# Building a nanobody against a phage minor head protein

The target is a minor head protein from a phage of Enterobacterales, or possibly one domain of it. Everything here, structures and outcomes alike, is computed; no binding was measured.

Target sequence: VQSQVYASQTTLQQLLNSPGHLNQVAAARLTTFSDWKVISDTARGDLTNIITDAVARGVNPRETASVISERLDVSMSKAKTIAQTEQVGALRQAQWNETDWAAHRLGLNTGLLWLSALKPTTRNWHASRHGKVYTTEEVRDFYAENGNRYNCYCSQIPVLLNDDGSIFNDGLADKLKKERQQWTSEKS

Starting nanobody: QVQLQESGGGLVQAGGSLRLSCAASGTTISSFLTGWYRQAPGKERELVASISRDGSIKYADSVKGRFTISRDNAKNTVYLQMNSLKPEDTAVYYCAVIEPLEGPFLIFEVYWGQGTQVTVSS

Structure prediction before any mutation:
């Protein structure tokens, strides 16, 4: 009998060659980045190349921010925001695509477990999602609205679900709920 | 060692029926998601039907109402009853068992059978 091990993040090289990742490299190449008004029209082509290369090679976002800051003459603070928004956003899309692929092609029940960084500066409506499970469409809708995609440090981890929608074989949901509740009480 | 043995394929006229069987050893099919997948020449392998460990069933839209997946836990066997067969159903049919390896994460192993040919003539 043939067998295959599937892992959404077993190695960086496997991830970088996955269909979901390759789709995000193509999407990055088509982005004009016109939302970043501090970047001149001439520099937007350079930004496209920097982000596309960073996504394709899996570059550390802090290194991407340094290249953006140096080549495009923007502050390191703004460069970090751009890198976090565009490069990390592309990686999120790859994970969402892999989740959809697994659900559709293999017949798995999957969802996206929301993990917030829970920093003092985290927006309340991002932090309130910590430890909750969403569909890929709910996550895409969230990031399409209200500027939610900009400078977001949250992640969404693909998970298997039981038929009732609960997370397969876990105590993780309870732990994350406690973390969310503690963050909320400390902000009050 | 996991072994999956498909049987029941063959040549059938359009409108006919076939029943596929997949006998498993080295794993317990009631503990994992199990299903039938098919691959026509030049196409990607696609889901036909799956049954979860809790008994929930999914079908591809193209086979709903015509195909029925079931399992017999005592025989460690999963079945696919295929009725009202069409030429478009022609493919190699594979059974698979999907075993999660690490908690709730999408890290799992897929065990495939050798496949059984189904050919539907017009």
């Amino acid at each position: 009998v043939q067998s295959q091990v599937y892992a959404s993040q077993t190695t960086l090289q496997q991830l970088l060659n996955s269909p979901g990742h390759l789709n995000q490299v193509a999407a990055a190449r088509l982005t004009t980045f016109s939302d970043w008004k501090v970047i001149s029209d001439t520099a937007r082509g350079d930004l496209t190349n920097i982000i596309t290369d960073a996504v394709a090679r899996g570059v550390n976002p802090r290194e991407t921010a340094s290249v953006i800051s140096e080549r495009l003459d923007v502050s390191m603070s703004k460069a970090k925001t751009i890198a976090q928004t565009e490069q990390v956003g592309a990686l999120r899309q790859a994970q969402w695509n892999e989740t959809d692929w697994a659900a559709h092609r293999l017949g798995l029940n999957t969802g996206l477990l929301w993990l917030s960084a829970l920093k003092p500066t985290t927006r309340n409506w991002h932090a309130s999602r910590h430890g909750k499970v969403y569909t890929t469409e709910e996550v895409r809708d969230f990031y399409a609205e209200n500027g939610n995609r900009y400078n977001c440090y949250c992640s969404q981890i693909p998970v298997l679900l039981n038929d009732d929608g609960s997370i397969f074989n876990d105590g993780l949901a309870d732990k994350l709920k406690k973390e969310r509740q503690q963050w909320t009480s400390e902000k009050s | 060692q996991v072994q999956l043995q498909e049987s029941g394929g063959g040549l059938v006229q359009a409108g006919g029926s076939l029943r596929l069987s997949c006998a498993a050893s080295g794993t317990t099919i009631s503990s994992f998601l199990t299903g039938w997948y098919r691959q026509a020449p030049g196409k990607e392998r696609e889901l036909v039907a799956s049954i979860s460990r809790d008994g929930s069933i999914k079908y591809a839209d193209s086979v709903k109402g015509r195909f029925t997946i079931s399992r017999d836990n005592a025989k460690n066997t999963v079945y696919l009853q295929m009725n009202s067969l069409k030429p478009e159903d022609t493919a190699v049919y594979y059974c698979a068992v999907i075993e999660p390896l690490e908690g709730p994460f999408l890290i799992f192993e897929v065990y495939w059978g050798q496949g059984t040919q189904v050919t539907v003539s017009s």

Residues are numbered straight along each chain, not by an antibody scheme.

## The site and the starting binder

The site combines a helix ending in target residues T99, A102, R105 and L106, the loop G107 to N109, a strand from I157 to L160, and a loop running from N162 to L172. Much of it is greasy, with L106, L108, L160 and F168 exposed, while R105, N162 and D163 add polarity and charge.

In the starting model, the binder's long CDR3 loop lay across the greasy part, CDR2 sat over N162 and D163, and framework residue E44 formed a salt bridge with the target's R105. Each step below replaced two binder residues in the current lead, so credit or blame is usually shared.

## CDR3 along the strand

The first step made the replacements P104L and L106R, both in CDR3. P104 had packed against V159, I167 and F168 and shared a backbone hydrogen bond with L160; L106 had packed on T110, P158 and L160. Swapped into the current lead, the pair was predicted to impair binding. The pose shifted, L104 made only marginal contacts, and R106 found no steady partner. A likely reason is that a charged arginine suits this greasy surface poorly. The starting design remained the lead.

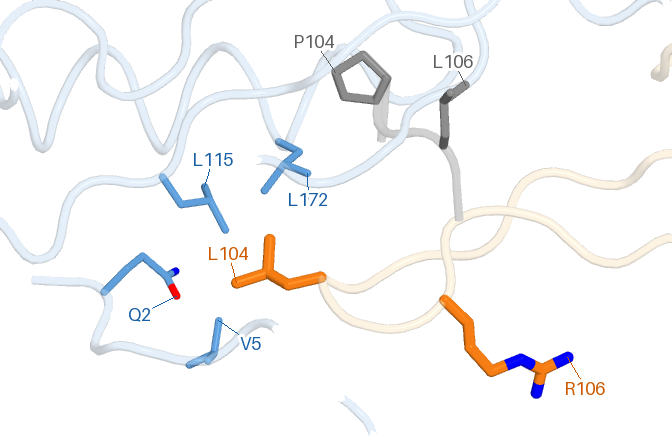
P104L and L106R, with the old side chains in gray, the new ones in orange and target residues Q2, V5, L115 and L172 in blue. Each close-up shows one of several predicted models, with close polar atoms joined by dashes; only those that persist from model to model count as bonds in the text.

The next step paired I98N with E109P. I98 had packed on the target's L106 and L108 from CDR3, while E109, further along the loop, had a hydrogen bond to S3 and packed on S3 and V5. For this binder, the pair was predicted to hinder binding severely. The model settled on no trustworthy arrangement, so new contacts can't be read. Polar asparagine facing two leucines is one plausible problem, but E109P may share the blame. The lead stood.

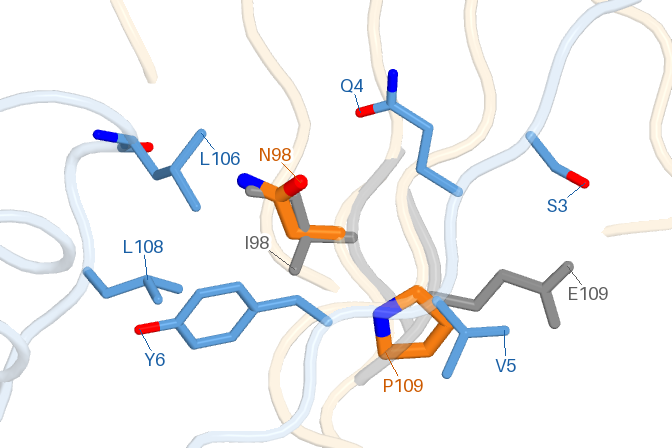
I98N and E109P, laid onto the earlier design's pose, near target residues S3, V5, Y6, L106 and L108.

Position 98 changed again in the step that joined I98K to I107Y. I98 still sat on L106 and L108; I107, also in CDR3, packed on the target's A7. The likely effect was much weaker binding, by prediction, and again no reliable pose emerged. Lysine's charge would be a poor match for the leucines, though the larger tyrosine at 107 can't be cleared. Neither replacement was kept.

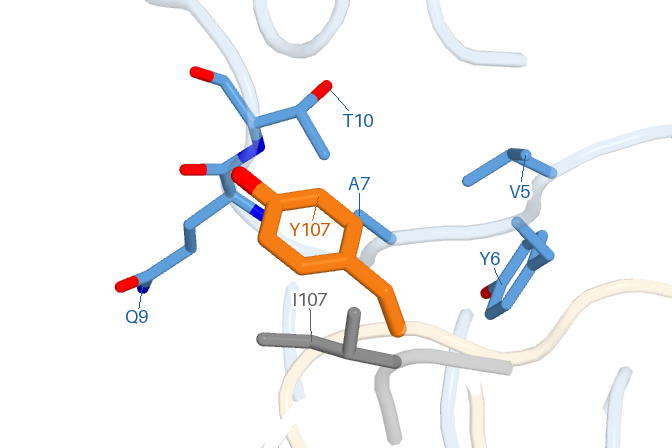
I107Y, laid onto the earlier design's pose, near target residues V5, Y6, A7, Q9 and T10.

S56R and P104T came next. In CDR2, S56 had packed on D163 and formed a hydrogen bond with it; P104 still had its greasy contacts and its backbone bond to L160. Swapped into the current lead, these replacements were predicted to impair binding badly. With no dependable pose, the cause stays open; threonine's added polarity beside V159, I167 and F168 is one candidate. The lead was unchanged.

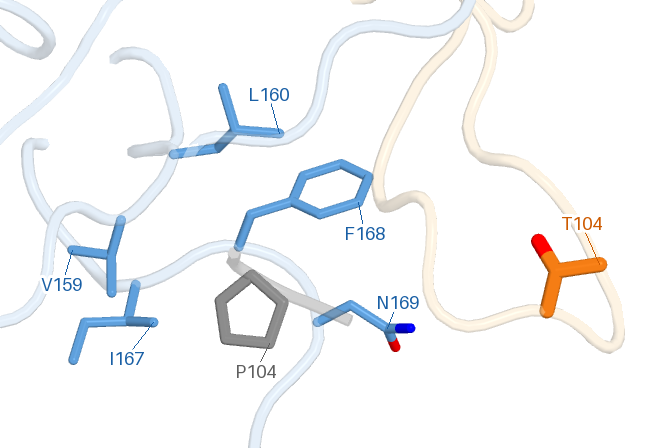
P104T, laid onto the earlier design's pose, near target residues V159, L160, I167, F168 and N169.

The following step made I107P and V110T. I107 had touched A7, and V110, near the end of CDR3, had shared a backbone hydrogen bond with Q4. For this binder, the pair was predicted to be about binding-neutral. The pose nevertheless changed: P107 now packed on T99, P158 and V159, while T110 only grazed L106. The contacts don't show why such a different arrangement came out level. The starting design was still carried forward.

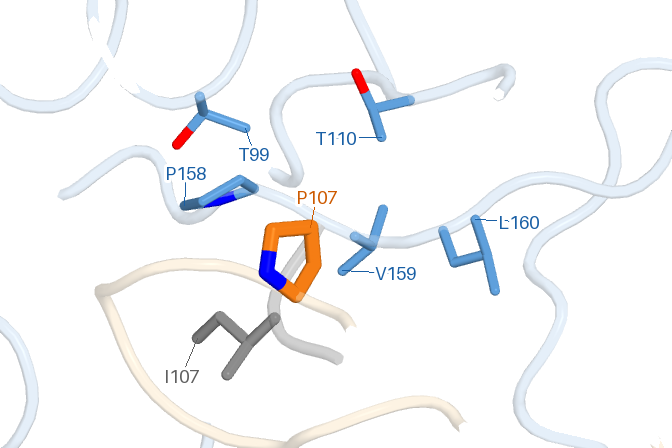
I107P, with the old binder laid onto the new pose, near target residues T99, T110, P158, V159 and L160.

## CDR2 meets the leucines and F168

R53W and L106M were tried together. R53 in CDR2 had a hydrogen bond to N162 and packed on F168; L106 in CDR3 packed on T110, P158 and L160 and shared a backbone hydrogen bond with S8. The likely effect was stronger binding, by prediction, and the improvement was plain. W53 kept its bond to N162 and its contact with F168 while adding L108 and L160. M106 added T99 and L108. More greasy contact from both residues is the likely reason, though their shares can't be separated. This version, with W53 and M106, became the current lead.

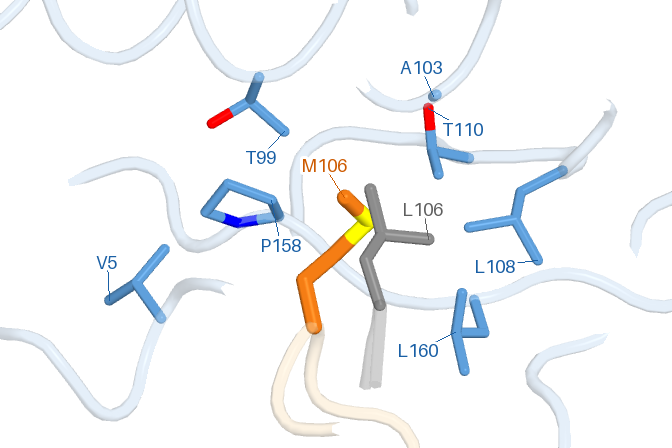
L106M, near target residues T99, L108, T110, P158 and L160.

The new lead then received G103E and V110Y, both in CDR3. G103 had sat lightly against F168 and N169, and V110 had packed on T11. Swapped into this lead, the pair was predicted to impair binding strongly, and the model gave no arrangement worth reading. Each replacement put a much larger side chain into the loop, and glutamate also brought charge; crowding is a reasonable guess. Both were dropped.

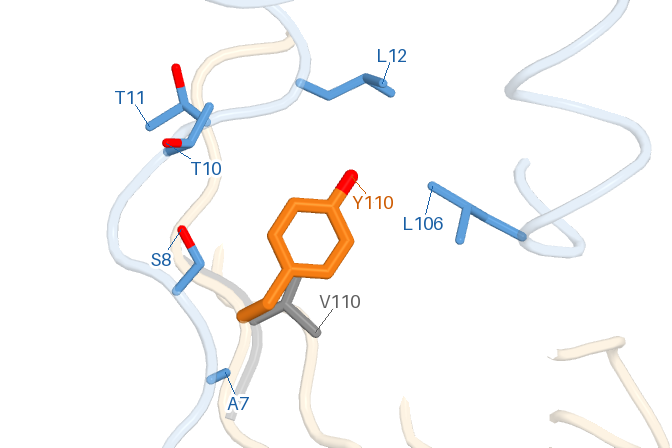
V110Y, near target residues T10, T11, L12 and L106.

S56G and F108L followed. S56 had packed on D163 from CDR2, and F108 on L106 and L108 from CDR3. For this binder, the two together were predicted to be roughly binding-neutral. G56 made a hydrogen bond to D163 through its own backbone, and L108 made one to S8 the same way. W53 lost its contact with L160, but S52 gained a hydrogen bond to D163, so gains and losses may have offset each other. The lead was kept as it was.

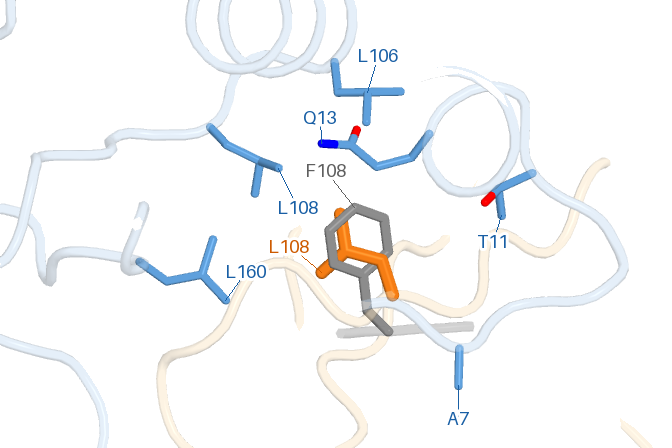
F108L, near target residues A7, T11, L106, L108 and L160.

The next step replaced the tryptophan itself, with W53L, alongside G103T. W53 had packed on L108, L160 and F168 and held N162 by a hydrogen bond; G103 had only light contact with F168 and N169. The likely effect was weaker binding, by prediction. L53 kept F168 alone, even though T103 packed on F168 and N169 and gained a hydrogen bond to N169. Leucine is smaller than tryptophan and can't make a side-chain hydrogen bond, which fits the loss. W53 and G103 stayed.

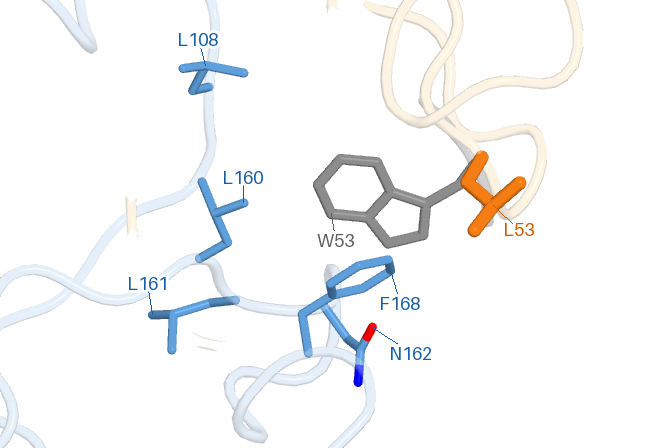
W53L, near target residues L108, L160, N162 and F168.

## The middle of CDR3 and its greasy neighbors

F105Y and I107V were both conservative replacements in CDR3. F105 had packed on I157, V159 and L172, while I107 had touched Q4 and V5. Swapped into the current lead, they were predicted not to alter binding noticeably. Y105 kept all three of its partners, and V107 moved to A7. Tyrosine keeps phenylalanine's aromatic ring, which probably explains why position 105 tolerated it. Neither replacement was carried forward.

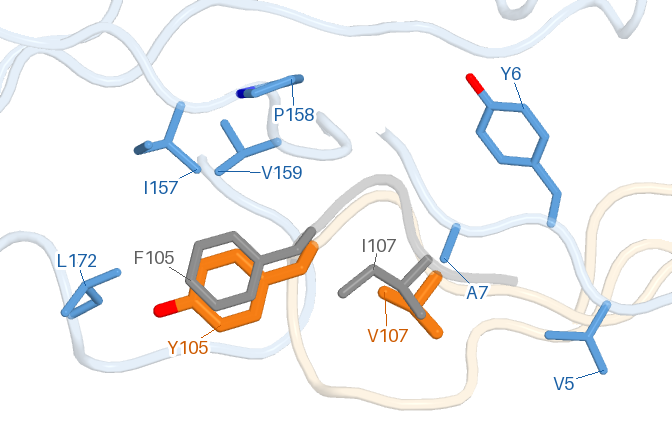
F105Y and I107V, near target residues V5, A7, I157, V159 and L172.

P100Y and F108V then altered two other CDR3 contacts. P100 had packed on L160 and F168, and F108 on L106 and L108. For this binder, the pair was predicted to hinder binding severely. Y100 kept L160 but lost F168, and V108 had no steady contact. Nearby, W53 lost L160 and M106 lost T99. Valine is much smaller than phenylalanine, so lost greasy contact is a likely contributor, but P100Y may matter as much. The lead didn't move.

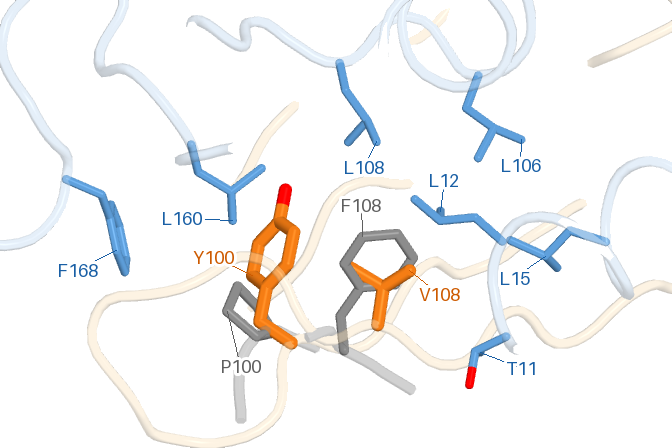
P100Y and F108V, near target residues L106, L108, L160 and F168.

## CDR2 around D163

D54Y and K58R both fell in CDR2. D54 had packed on D163 and formed a hydrogen bond to its backbone; K58 had packed on G107 and made hydrogen bonds to N109 and to the backbone of L108. The likely effect was weaker binding, by prediction. Y54 turned to N162, packing and hydrogen bonding there. R58 kept bonds to the backbone of G107 and L108 but lost N109. Since arginine preserves lysine's positive charge, the lost partners seem a better clue than charge at 58. D54 and K58 remained.

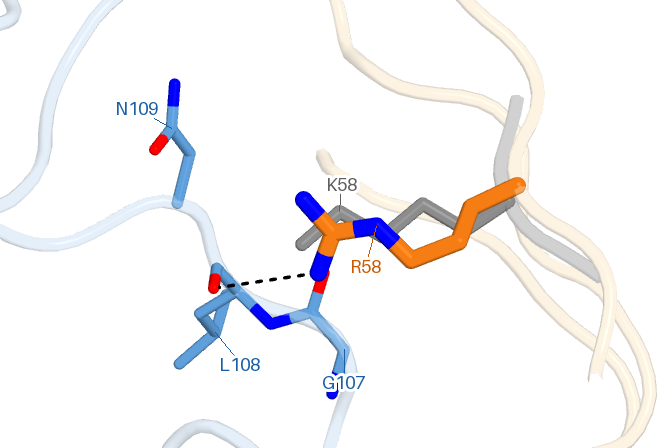
K58R, near target residues G107, L108 and N109.

S56R returned, this time with P104V. S56 had packed on D163, and P104 on V159 and I167, with a backbone hydrogen bond to L160. Swapped into the current lead, the pair was predicted to boost binding, again by a plain margin. R56 packed on D163 and made a backbone hydrogen bond to it; V104 packed on L172 instead. The pose shifted, and E44 gained packing on R105, while P100 lost L160 and F105 lost V159. Arginine's positive charge near acidic D163 may help, but the mixed contacts don't settle the cause. The lead now carried W53, R56, V104 and M106.

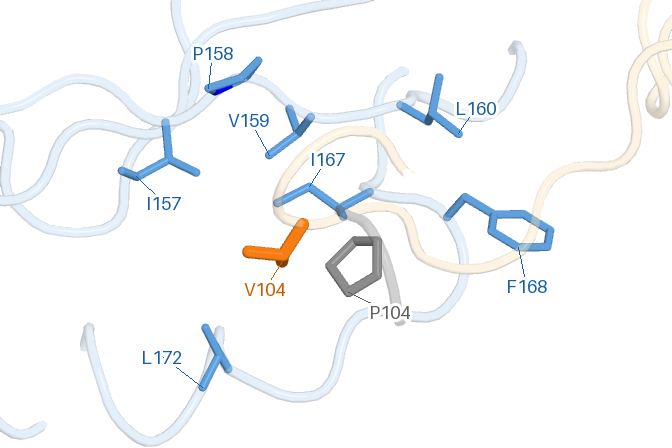
P104V, near target residues V159, L160, I167 and L172.

## M106, I98 and P100 against the helix and strand

M106I was tried with Y111S. In this lead M106 reached T99, A102, T110, P158, V159 and L160 and shared a backbone hydrogen bond with P158; Y111, at the end of CDR3, had no steady target contact. For this binder, the pair was predicted to hinder binding severely. I106 held only T110, P158 and V159, and S111 made a marginal contact with Q9. Isoleucine's shorter side chain probably reaches less of the pocket, though Y111S wasn't tested apart. M106 was retained.

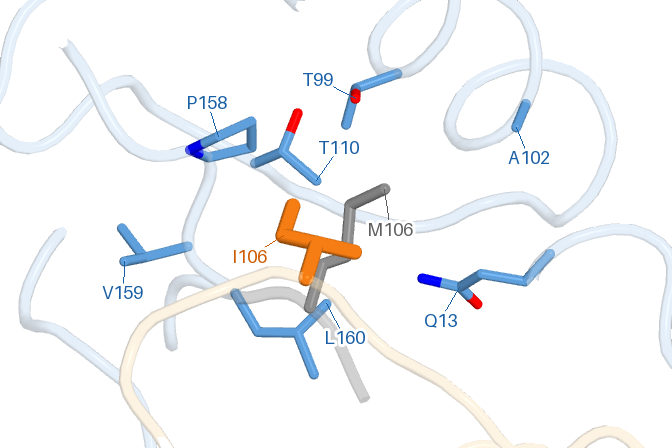
M106I, near target residues T99, A102, T110, P158, V159 and L160.

Next came M106Y with E109T. M106 had the same broad contacts, and E109 no longer had a steady one. The likely effect was far weaker binding, by prediction, with no reliable pose to inspect. A bulky, rigid tyrosine ring may not fit where flexible methionine did, but that remains a guess. The lead was unchanged.

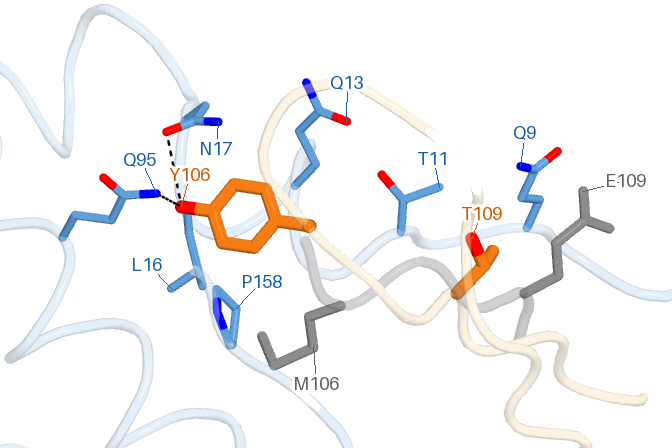
M106Y and E109T, near target residues Q9, T11, Q95 and P158.

I98Y was then joined by F108L. I98 had packed on L106, and F108 on L106, L108 and L160. Swapped into the current lead, the pair was predicted to impair binding drastically, without a trustworthy pose. F108L had been roughly neutral earlier beside S56G, which casts some suspicion on the larger, more polar tyrosine at 98. The lead had changed since then, however, so this isn't proof. Neither was kept.

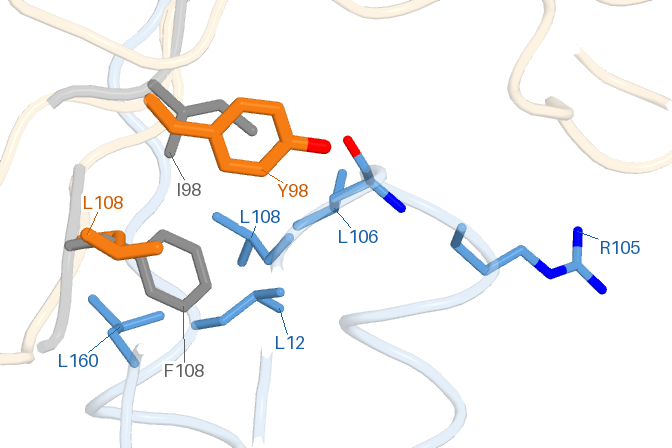
I98Y and F108L, laid onto the earlier design's pose, near target residues L106, L108 and L160.

P100L and Y111T followed. P100 had packed on F168, and Y111 had no steady partner. For this binder, the pair was predicted to hinder binding plainly, though not as drastically. The pose changed, L100 brushed only P158, and T111 still touched nothing steadily. Losing the F168 contact fits the result, although leucine is greasy too, so greasiness alone doesn't secure this position. The lead stood.

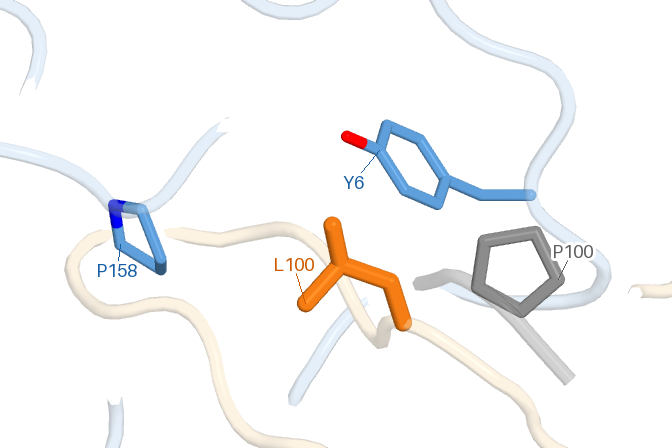
P100L, with the old binder laid onto the new pose, near target residues Y6 and P158.

## The final design

The best design overall was the version created by S56R and P104V on top of R53W and L106M. It was predicted to bind better than the start, and its modelled interface is moderately confident.

Final nanobody: QVQLQESGGGLVQAGGSLRLSCAASGTTISSFLTGWYRQAPGKERELVASISWDGRIKYADSVKGRFTISRDNAKNTVYLQMNSLKPEDTAVYYCAVIEPLEGVFMIFEVYWGQGTQVTVSS

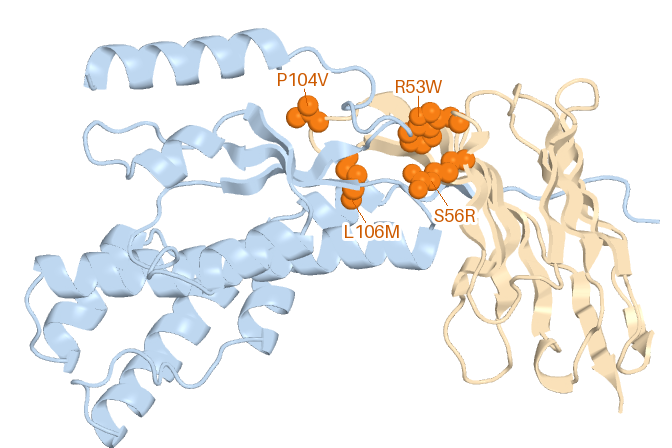
The whole final complex, with the target in pale blue, the binder in pale orange and the side chains that differ from the start as orange spheres.

## What this target wants from a binder

The predictions favor a greasy CDR3 core. Position 106 did best with methionine, a long, flexible, uncharged side chain; arginine, isoleucine and tyrosine all came with losses, each beside another replacement. Position 98 is best left as isoleucine over L106, since asparagine, lysine and tyrosine all appeared in badly weakened pairs. Phenylalanine is the safer choice at 108: leucine's results were mixed, and valine's pair fared badly. Proline is favored at 100 and small glycine at 103, again from paired evidence. Position 105 wants an aromatic ring, and tyrosine seems acceptable there.

In CDR2, a broad aromatic at 53 is favored, ideally one that can also hydrogen bond with N162, as tryptophan does. D54 and K58 are worth keeping together, because replacing both weakened predicted binding and neither was tested alone. Arginine at 56 looks useful beside D163, but only in the right company: with P104T in the starting design it accompanied a severe loss, and with P104V in the later lead a gain. Valine at 104 carries the same doubt.

The things to avoid are charge or extra polarity against L106, L108 and L160, and bulky side chains where the loop runs close to the target. E44, facing R105, was never varied, so its salt bridge is a sensible feature to preserve rather than a tested one.